# Changing a nanobody at its interface with a flavin reductase

The target is a flavin reductase from Flavobacteriales, possibly a single domain of the enzyme. The site spans helices, strands and loops, and the binder is a 120-residue nanobody.

Target sequence: MEQQDFRSICGQFATGITIITTTHNGKPYGFTANSFASVSLEPAIVLFCLKTASETNAVFQASKTFAVNILSEKQEAVSNAFASSKNSQEKRFEQVELLSSSAPVIKGGLGYLMGDIINYKVVGDHIVYFGKVMDGKRFEGNPLLYAKGGYQRLG

Starting nanobody: QVQLVESGGALVQPGGSLRLSCAASGFTVSTSNMSWYRQAPGKEREWVAAITSSGGSTSYEDSVKGRFTISRDDARNTVYLQMNSLKPEDTAVYYCARLVLFGSGPYLYWGQGTQVTVSS

The two are predicted to dock like this:
């Protein structure tokens, strides 16, 4: 199967958009992901994936912490900023206001989850991280959706 | 099927202008991040300009700022690159690209490209 066909088929499965964040040596790091999933209710576990080629893997593996920031429909620009390899971490975080520097947690989303990375595994060209959720909060709003290779809105 | 078809490349004298078109099918340009890249002989493919899905925010590589303008026509599902004040250094194959999120990062979907040659 051609990679383009595989991505096209997977793109029929609508997802939200997240920014996965951590703090390491007092500095914030983050990336855009649509590979987020809830895994377990008890204990509360989520997963997210990052390209193996990303230098940010070393950061997450050293910090061993995470936050998942679930984006609202108003945050398409945030999604683009954290997805671009041309943006330094400094430029990415200039696009946002933080609710908390500890995770960090990005203001304006539908909610966040935070906790500790308990395991990870290299699977093909991504690393799958498993995070045990320790805290979180829900906010009001409509989600930023991603399907068919583009951003979507609730009808 | 998803397709990107570039057109408008030509031989032009220095100081001239060209408008490149990228006709998209199989997806909606207005909900996608679109860009132009170029590749000169013996060089790596380099980013030229981008237009975001929402709001139509544009950005440009420094060497083309003020000379090139990216735009889109949502009704025709087409992206344009207006190139003014062309220089020999702009000689390249120009590619339309769509950025698609998969997992944690963008993947680029390319058209076949269109040749621009700036020569006296």
């Amino acid at each position: 199967m051609e990679q383009q066909d595989f991505r096209s088929i997977c793109g029929q499965f609508a997802t939200g958009i997240t920014i996965i964040t951590t703090t390491h040596n007092g500095k914030p790091y983050g990336f855009t992901a649509n590979s987020f999933a809830s895994v377990s209710l008890e204990p509360a576990i989520v997963l997210f994936c990052l390209k193996t080629a990303s230098e940010t893997n070393a950061v997450f593996q050293a910090s061993k912490t995470f936050a998942v920031n679930i984006l609202s429909e108003k945050q398409e620009a945030v999604s683009n900023a954290f997805a671009s390899s041309k943006n330094s971490q400094e430029k990415r975080f200039e696009q946002v206001e933080l609710l908390s520097s500890s995770a960090p947690v990005i203001k304006g989303g539908l909610g966040y989850l935070m906790g500790d990375i308990i395991n990870y595994k290299v699977v093909g060209d991504h690393i799958v991280y498993f995070g045990k959720v320790m805290d979180g909060k829900r906010f009001e709003g409509n989600p930023l959706l991603y399907a068919k290779g583009g951003y979507q809105r609730l009808g | 099927q998803v397709q990107l078809v570039e057109s408008g490349g030509a031989l032009v004298q220095p100081g001239g202008s060209l408008r490149l078109s990228c006709a998209a099918s199989g997806f909606t340009v207005s909900t996608s991040n679109m860009s132009w890249y170029r590749q000169a002989p013996g060089k790596e493919r380099e980013w030229v300009a981008a237009i975001t899905s929402s709001g139509g925010s544009t950005s440009y590589e420094d060497s083309v700022k003020g000379r090139f303008t990216i735009s889109r026509d949502d009704a025709r599902n087409t992206v344009y690159l207006q190139m003014n004040s062309l220089k020999p250094e702009d000689t390249a194959v120009y590619y339309c690209a769509r950025l698609v999120l998969f997992g944690s990062g963008p993947y680029l979907y390319w058209g076949q490209g269109t040749q621009v040659t700036v020569s006296s």

All structures and binding outcomes here are computed, and none has been checked by measurement. Residues are numbered sequentially along each chain, without an antibody numbering scheme. Each mutant is made from, and compared with, the working design, meaning the best one so far. Residues belong to the nanobody unless marked as the target's.

## S32V and S53V

Q: Does this mutant bind better or worse than the starting nanobody?

A: Worse, by prediction. Ser53 in CDR2 hydrogen-bonds to target Glu76, while Ser32 in CDR1 only grazes target Gly149. Valine lacks the hydroxyl for that bond, which may matter, but the mutant cannot be placed reliably and neither change can be singled out.

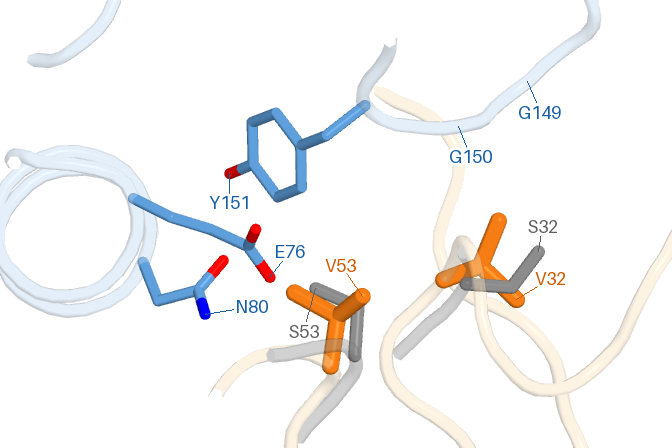
S32V and S53V are laid onto the earlier design's pose, with old side chains gray, new ones orange, and target residues, including Glu76 and Gly149, blue. Dashes in these pictures mark polar contacts in a single prediction; only those that persist from model to model count as bonds in the text.

## P106G

Q: Does P106G raise, lower or preserve binding?

A: It raises predicted binding and enters the working design. This CDR3 position keeps its backbone hydrogen bond to target Lys51. Glycine's flexibility may let the loop settle: Leu101 now reaches target Ile17 and Gly103 bonds to the backbone of target Ser35, although some packing against target Glu76 and Gly149 is lost.

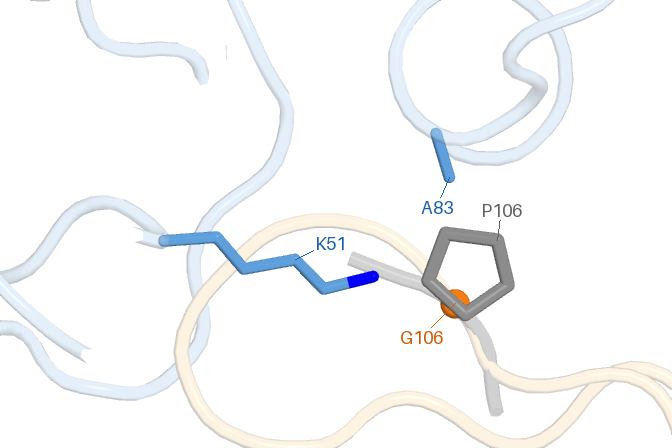
P106G is shown with target Lys51 and Ala83.

## S104R and Y109T

Q: Is this pair likely to improve, impair or maintain binding?

A: It is expected to impair it severely, and no dependable pose emerges. In CDR3, Ser104 rests against target Phe31 and Leu50 and bonds to the backbone of target Lys51, while Tyr109 packs and hydrogen-bonds with target Arg7. Arginine may be too large for the first spot, or threonine too short for the second.

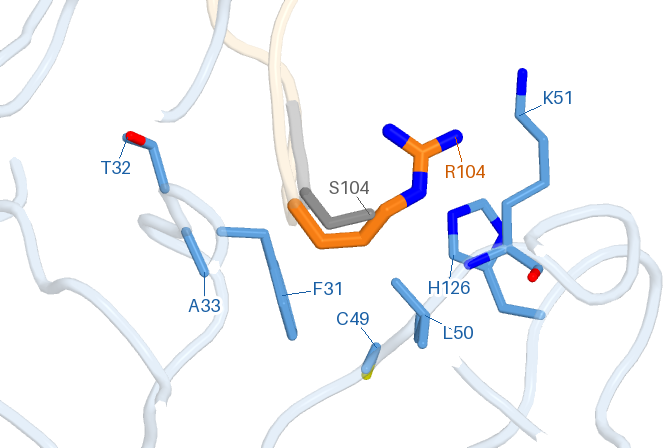
S104R appears among target Phe31, Leu50, Lys51 and His126.

## L101D and Y107F

Q: Up, down or flat: where does binding go?

A: Far down in the prediction, with the pose left uncertain. Leu101 in CDR3 packs against target Ile17, Thr32 and Tyr146, and Tyr107 lies against target Lys51. Burying a charge in leucine's largely nonpolar surroundings is a plausible cost, though losing the tyrosine hydroxyl could contribute.

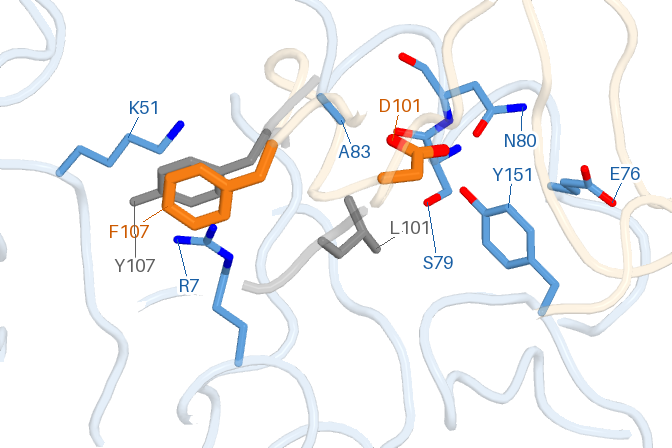
L101D and Y107F are laid onto the earlier design's pose, with target Arg7, Lys51, Asn80 and Tyr151.

## S53D and Y109R

Q: Does this mutant gain or lose affinity?

A: It loses a great deal of predicted affinity. Ser53 bonds to target Glu76 and Tyr109 to target Arg7, so each change would set like charges side by side. Repulsion is a reasonable inference, but there is no trustworthy model of the mutant complex to show it.

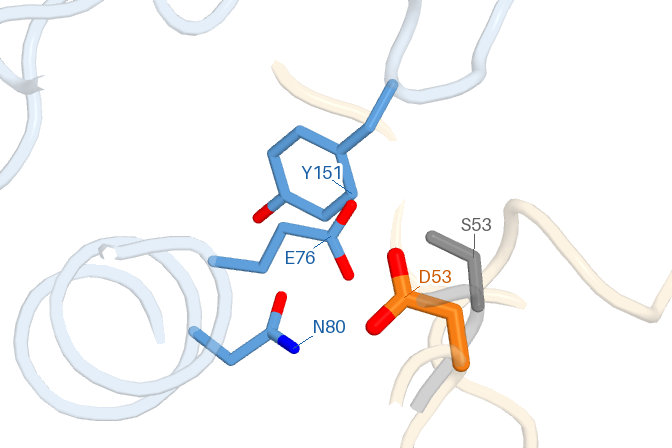
S53D is shown near target Glu76, Asn80 and Tyr151.

## L101W

Q: What is L101W likely to do to binding?

A: It is predicted to diminish it sharply. Leucine fits among target Ile17, Thr32 and Tyr146, with a backbone bond to that tyrosine, whereas tryptophan yields no convincing placement. Its double ring probably exceeds the space available, so hydrophobicity alone seems insufficient here.

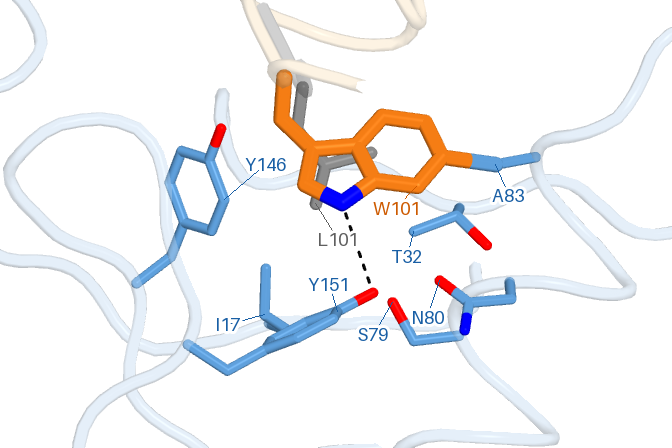
L101W appears with target Ile17, Thr32, Tyr146 and Tyr151.

## V100Q and F102V

Q: Does this mutant bind better or worse than the working design?

A: Neither: predicted binding is about the same, and the pair is not kept. Gln100, like valine, only skims the target. Phe102 packs against target Phe6, Arg7 and Cys10, of which Val102 retains only the arginine. New contacts elsewhere, including a bond from Ser104 to target His126, may compensate.

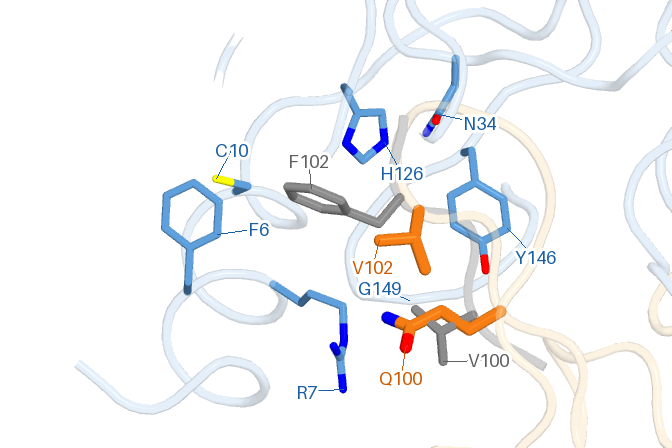
V100Q and F102V are shown with target Phe6, Arg7, Cys10, Tyr146 and Gly149.

## S53A and L101I

Q: Do these changes raise, lower or preserve binding?

A: They raise computed binding, and both join P106G in the working design. Ala53 gives up the side-chain bond to target Glu76 but keeps the backbone one. Ile101 retains leucine's contacts and adds target Asn34 and Tyr151, suggesting that its branching suits the pocket. Ser54 also gains a bond to target Arg153. This mutant alone cannot divide the credit.

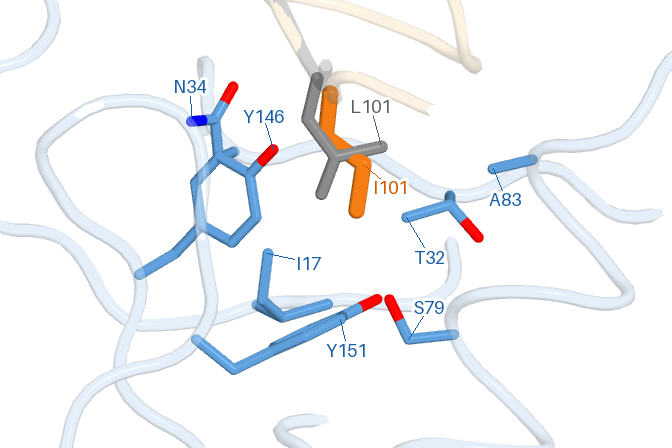
L101I is shown among target Ile17, Thr32, Asn34, Tyr146 and Tyr151.

## S32Q and R98Q

Q: Should this pair improve, impair or maintain binding?

A: It greatly impairs modelled binding. Gln32 preserves serine's hydrogen bond to the backbone of target Gly149. Arg98 in CDR3 bonds to the backbones of target Lys148 and Gly149, but Gln98 hardly reaches that loop. Those missing bonds are the likelier cause.

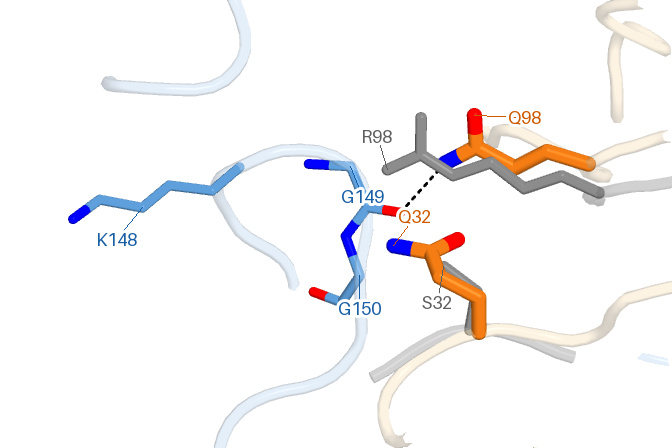
S32Q and R98Q appear beside target Lys148, Gly149 and Gly150.

## N33E and L99V

Q: Is binding up, down or flat?

A: Down, as computed. Asn33 in CDR1 and Leu99 in CDR3 both press against target Asn80, and Asn33 hydrogen-bonds to it. Glu33 barely meets that residue and the shorter Val99 loses it, so either change could be responsible.

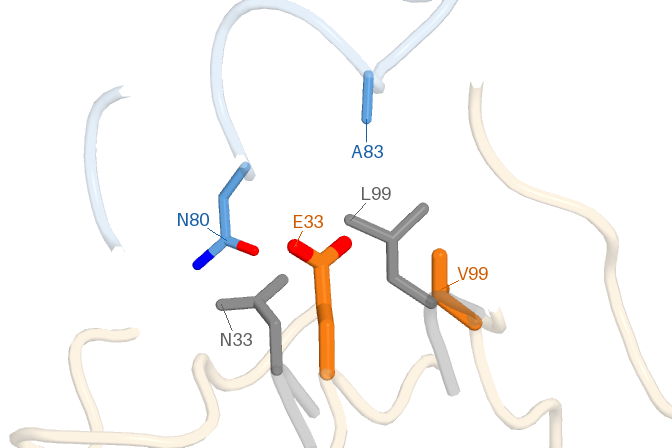
N33E and L99V are shown with target Asn80 and Ala83.

## I101L and G103M

Q: Is affinity gained or lost with this pair?

A: Neither; predicted affinity is about level, and the working design stands. Leu101 loses contact with target Asn34. Met103 in CDR3 keeps glycine's backbone bonds to target Asn34 and Ser35 and adds packing against target Ser35, Cys49 and His126. A loss and a gain may be cancelling.

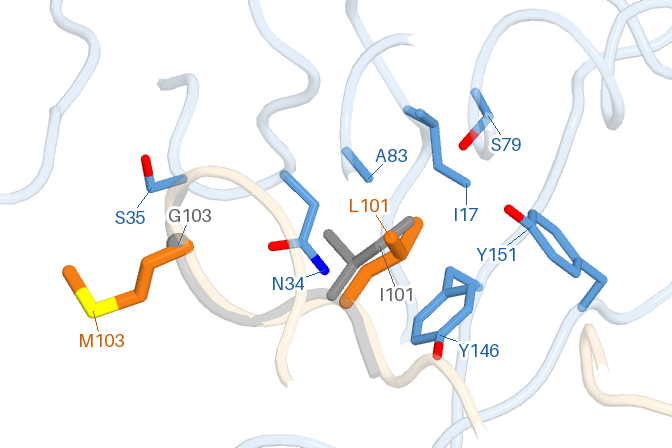
I101L and G103M appear with target Ile17, Asn34, Ser35 and Tyr146.

## G103Y and S104N

Q: What are these changes likely to do to binding?

A: They are expected to diminish it. Tyr103 lies against target Ser35 and His126 but loses the backbone bonds to that serine. Asn104 bonds to target His126 in place of the target Lys51 backbone. Ile101 also loses some packing, so the two larger side chains may be displacing the loop.

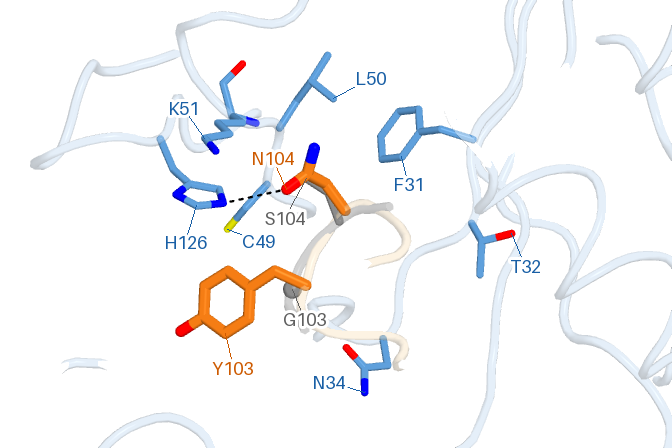
G103Y and S104N are shown with target Phe31, Asn34, Lys51 and His126.

## R98D

Q: Does the R98D mutant bind better or worse?

A: Worse; predicted binding drops. Arginine donates hydrogen bonds to the backbones of target Lys148 and Gly149, while aspartate makes no lasting contact with the target. A short, negative side chain presumably can neither reach nor complement those carbonyl oxygens.

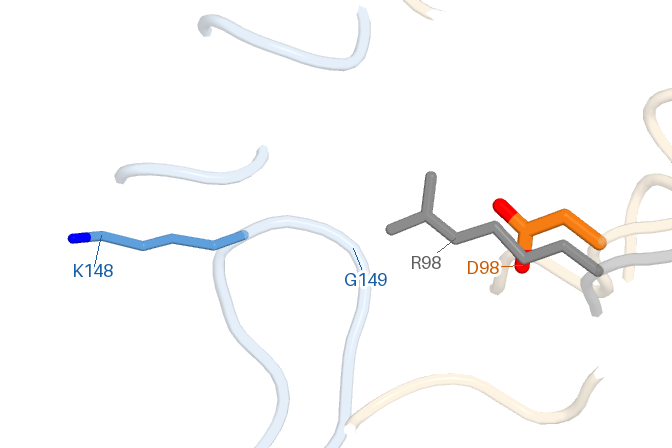
R98D appears beside target Lys148 and Gly149.

## S54R and L99S

Q: Does this pair raise, lower or preserve binding?

A: It lowers modelled binding. Ser54 in CDR2 hydrogen-bonds to target Arg153. Arg54 packs against that residue and bonds to the backbone of target Tyr151, but brings two positive charges together. Ser99 also gives up leucine's packing against target Asn80. Repulsion, lost packing or both could explain the drop.

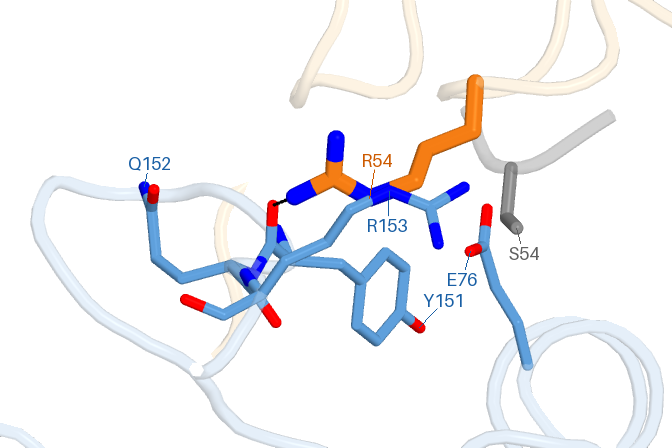
S54R is shown with target Glu76, Tyr151, Gln152 and Arg153.

## Y109E

Q: Is Y109E likely to improve, impair or maintain binding?

A: It is predicted roughly to maintain it, and tyrosine stays. Glutamate replaces tyrosine's hydrogen bond and packing at target Arg7 with a salt bridge, apparently an even trade.

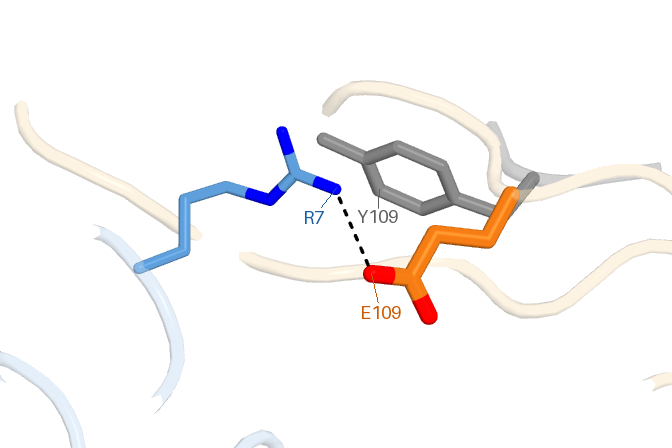
Y109E appears next to target Arg7.

## S104I

Q: Up, down or flat for S104I?

A: Steeply down in the prediction, with no reliable pose. Serine fits against target Phe31 and Leu50 while bonding to the target Lys51 backbone. Isoleucine adds bulk and removes the hydroxyl. Together with the arginine and asparagine mutants, this suggests a tight spot suited to a small polar residue.

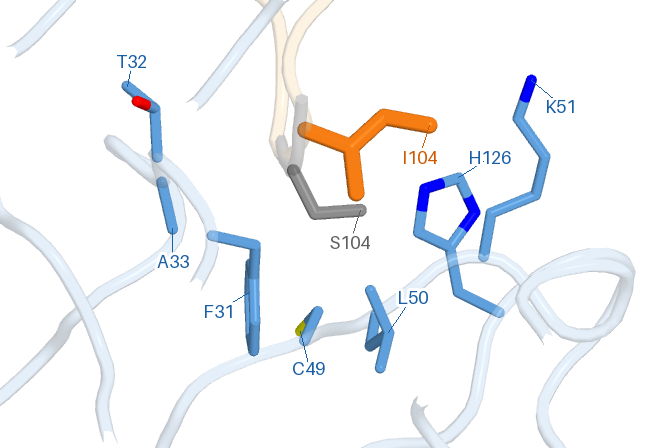
S104I is shown among target Phe31, Leu50, Lys51 and His126.

## I101L

Q: Does I101L alone gain or lose affinity?

A: It loses predicted affinity. Leucine still meets target Ile17, Thr32 and Tyr146, but lacks isoleucine's packing against target Asn34 and Tyr151. This isolates a benefit of isoleucine, and implies that Met103 offset the loss when I101L and G103M came together.

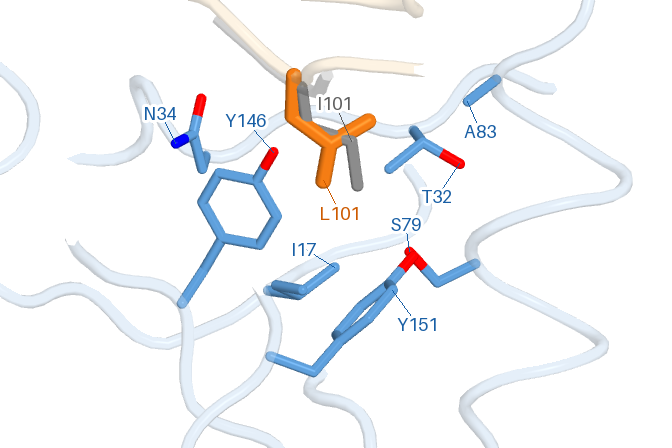
I101L appears with target Ile17, Thr32, Asn34, Tyr146 and Tyr151.

## S54F and G103M

Q: What is this pair likely to do to binding?

A: It is predicted to enhance it greatly, and both changes are kept. Phe54 trades serine's hydrogen bond to target Arg153 for packing against target Tyr151 and Arg153, both good partners for an aromatic ring. Met103 adds packing against target Ser35 and His126 while preserving its backbone bonds. These gains seem to outweigh some lost Ile101 packing and the lost bond from Gly106 to target Lys51. The earlier comparison supports a role for methionine, but each change's share here is unknown.

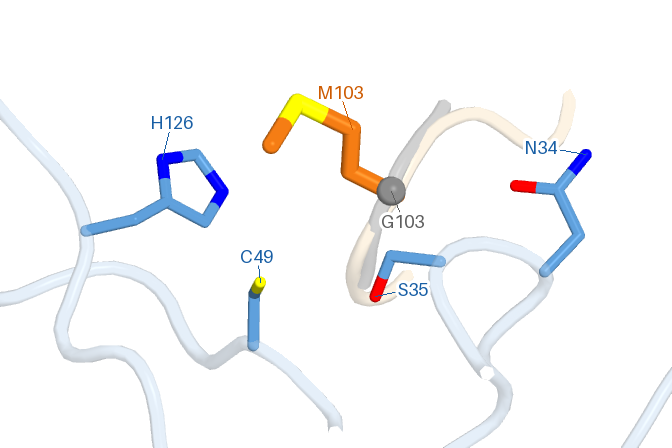
G103M is shown with target Asn34, Ser35, Cys49 and His126.

## The resulting design

The best design overall carries S53A, S54F, L101I, G103M and P106G. It is predicted to bind far better than the start, and its interface is modelled with confidence.

Final sequence: QVQLVESGGALVQPGGSLRLSCAASGFTVSTSNMSWYRQAPGKEREWVAAITAFGGSTSYEDSVKGRFTISRDDARNTVYLQMNSLKPEDTAVYYCARLVIFMSGGYLYWGQGTQVTVSS

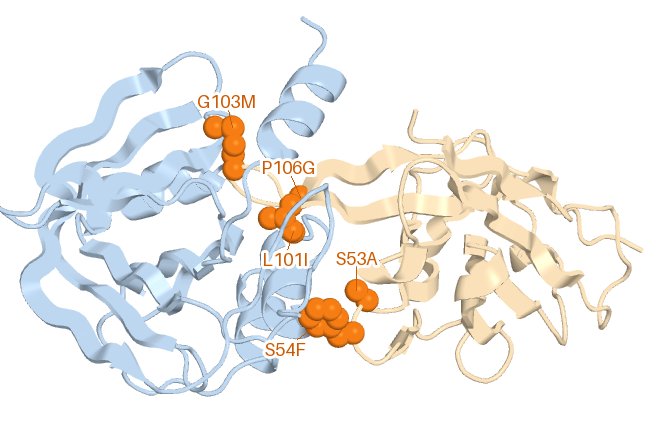
The whole final complex has the target in pale blue and the nanobody in pale orange, with side chains that differ from the start as orange spheres.

## What this target wants from a binder

The predictions favor an interface carried mainly by CDR3. They prefer isoleucine at 101, against target Ile17, Thr32 and Tyr146, along with arginine at 98 to bond to the target Gly149 backbone and serine at 104 to bond to the target Lys51 backbone. Glycine does better than proline at 106, and a flexible methionine at 103 adds packing without sacrificing backbone bonds.

Around this core, they favor alanine at 53 and phenylalanine at 54, though each arrived with another change, and keeping Asn33 and Leu99 against target Asn80. Positions 100 and 102 appear more tolerant, and 109 can meet target Arg7 with either tyrosine or glutamate.

The clearest things to avoid are tryptophan at 101, isoleucine at 104 and aspartate at 98. Paired changes also argue against a charge at 101, larger residues at 104, and like charges beside target Glu76, Arg7 or Arg153.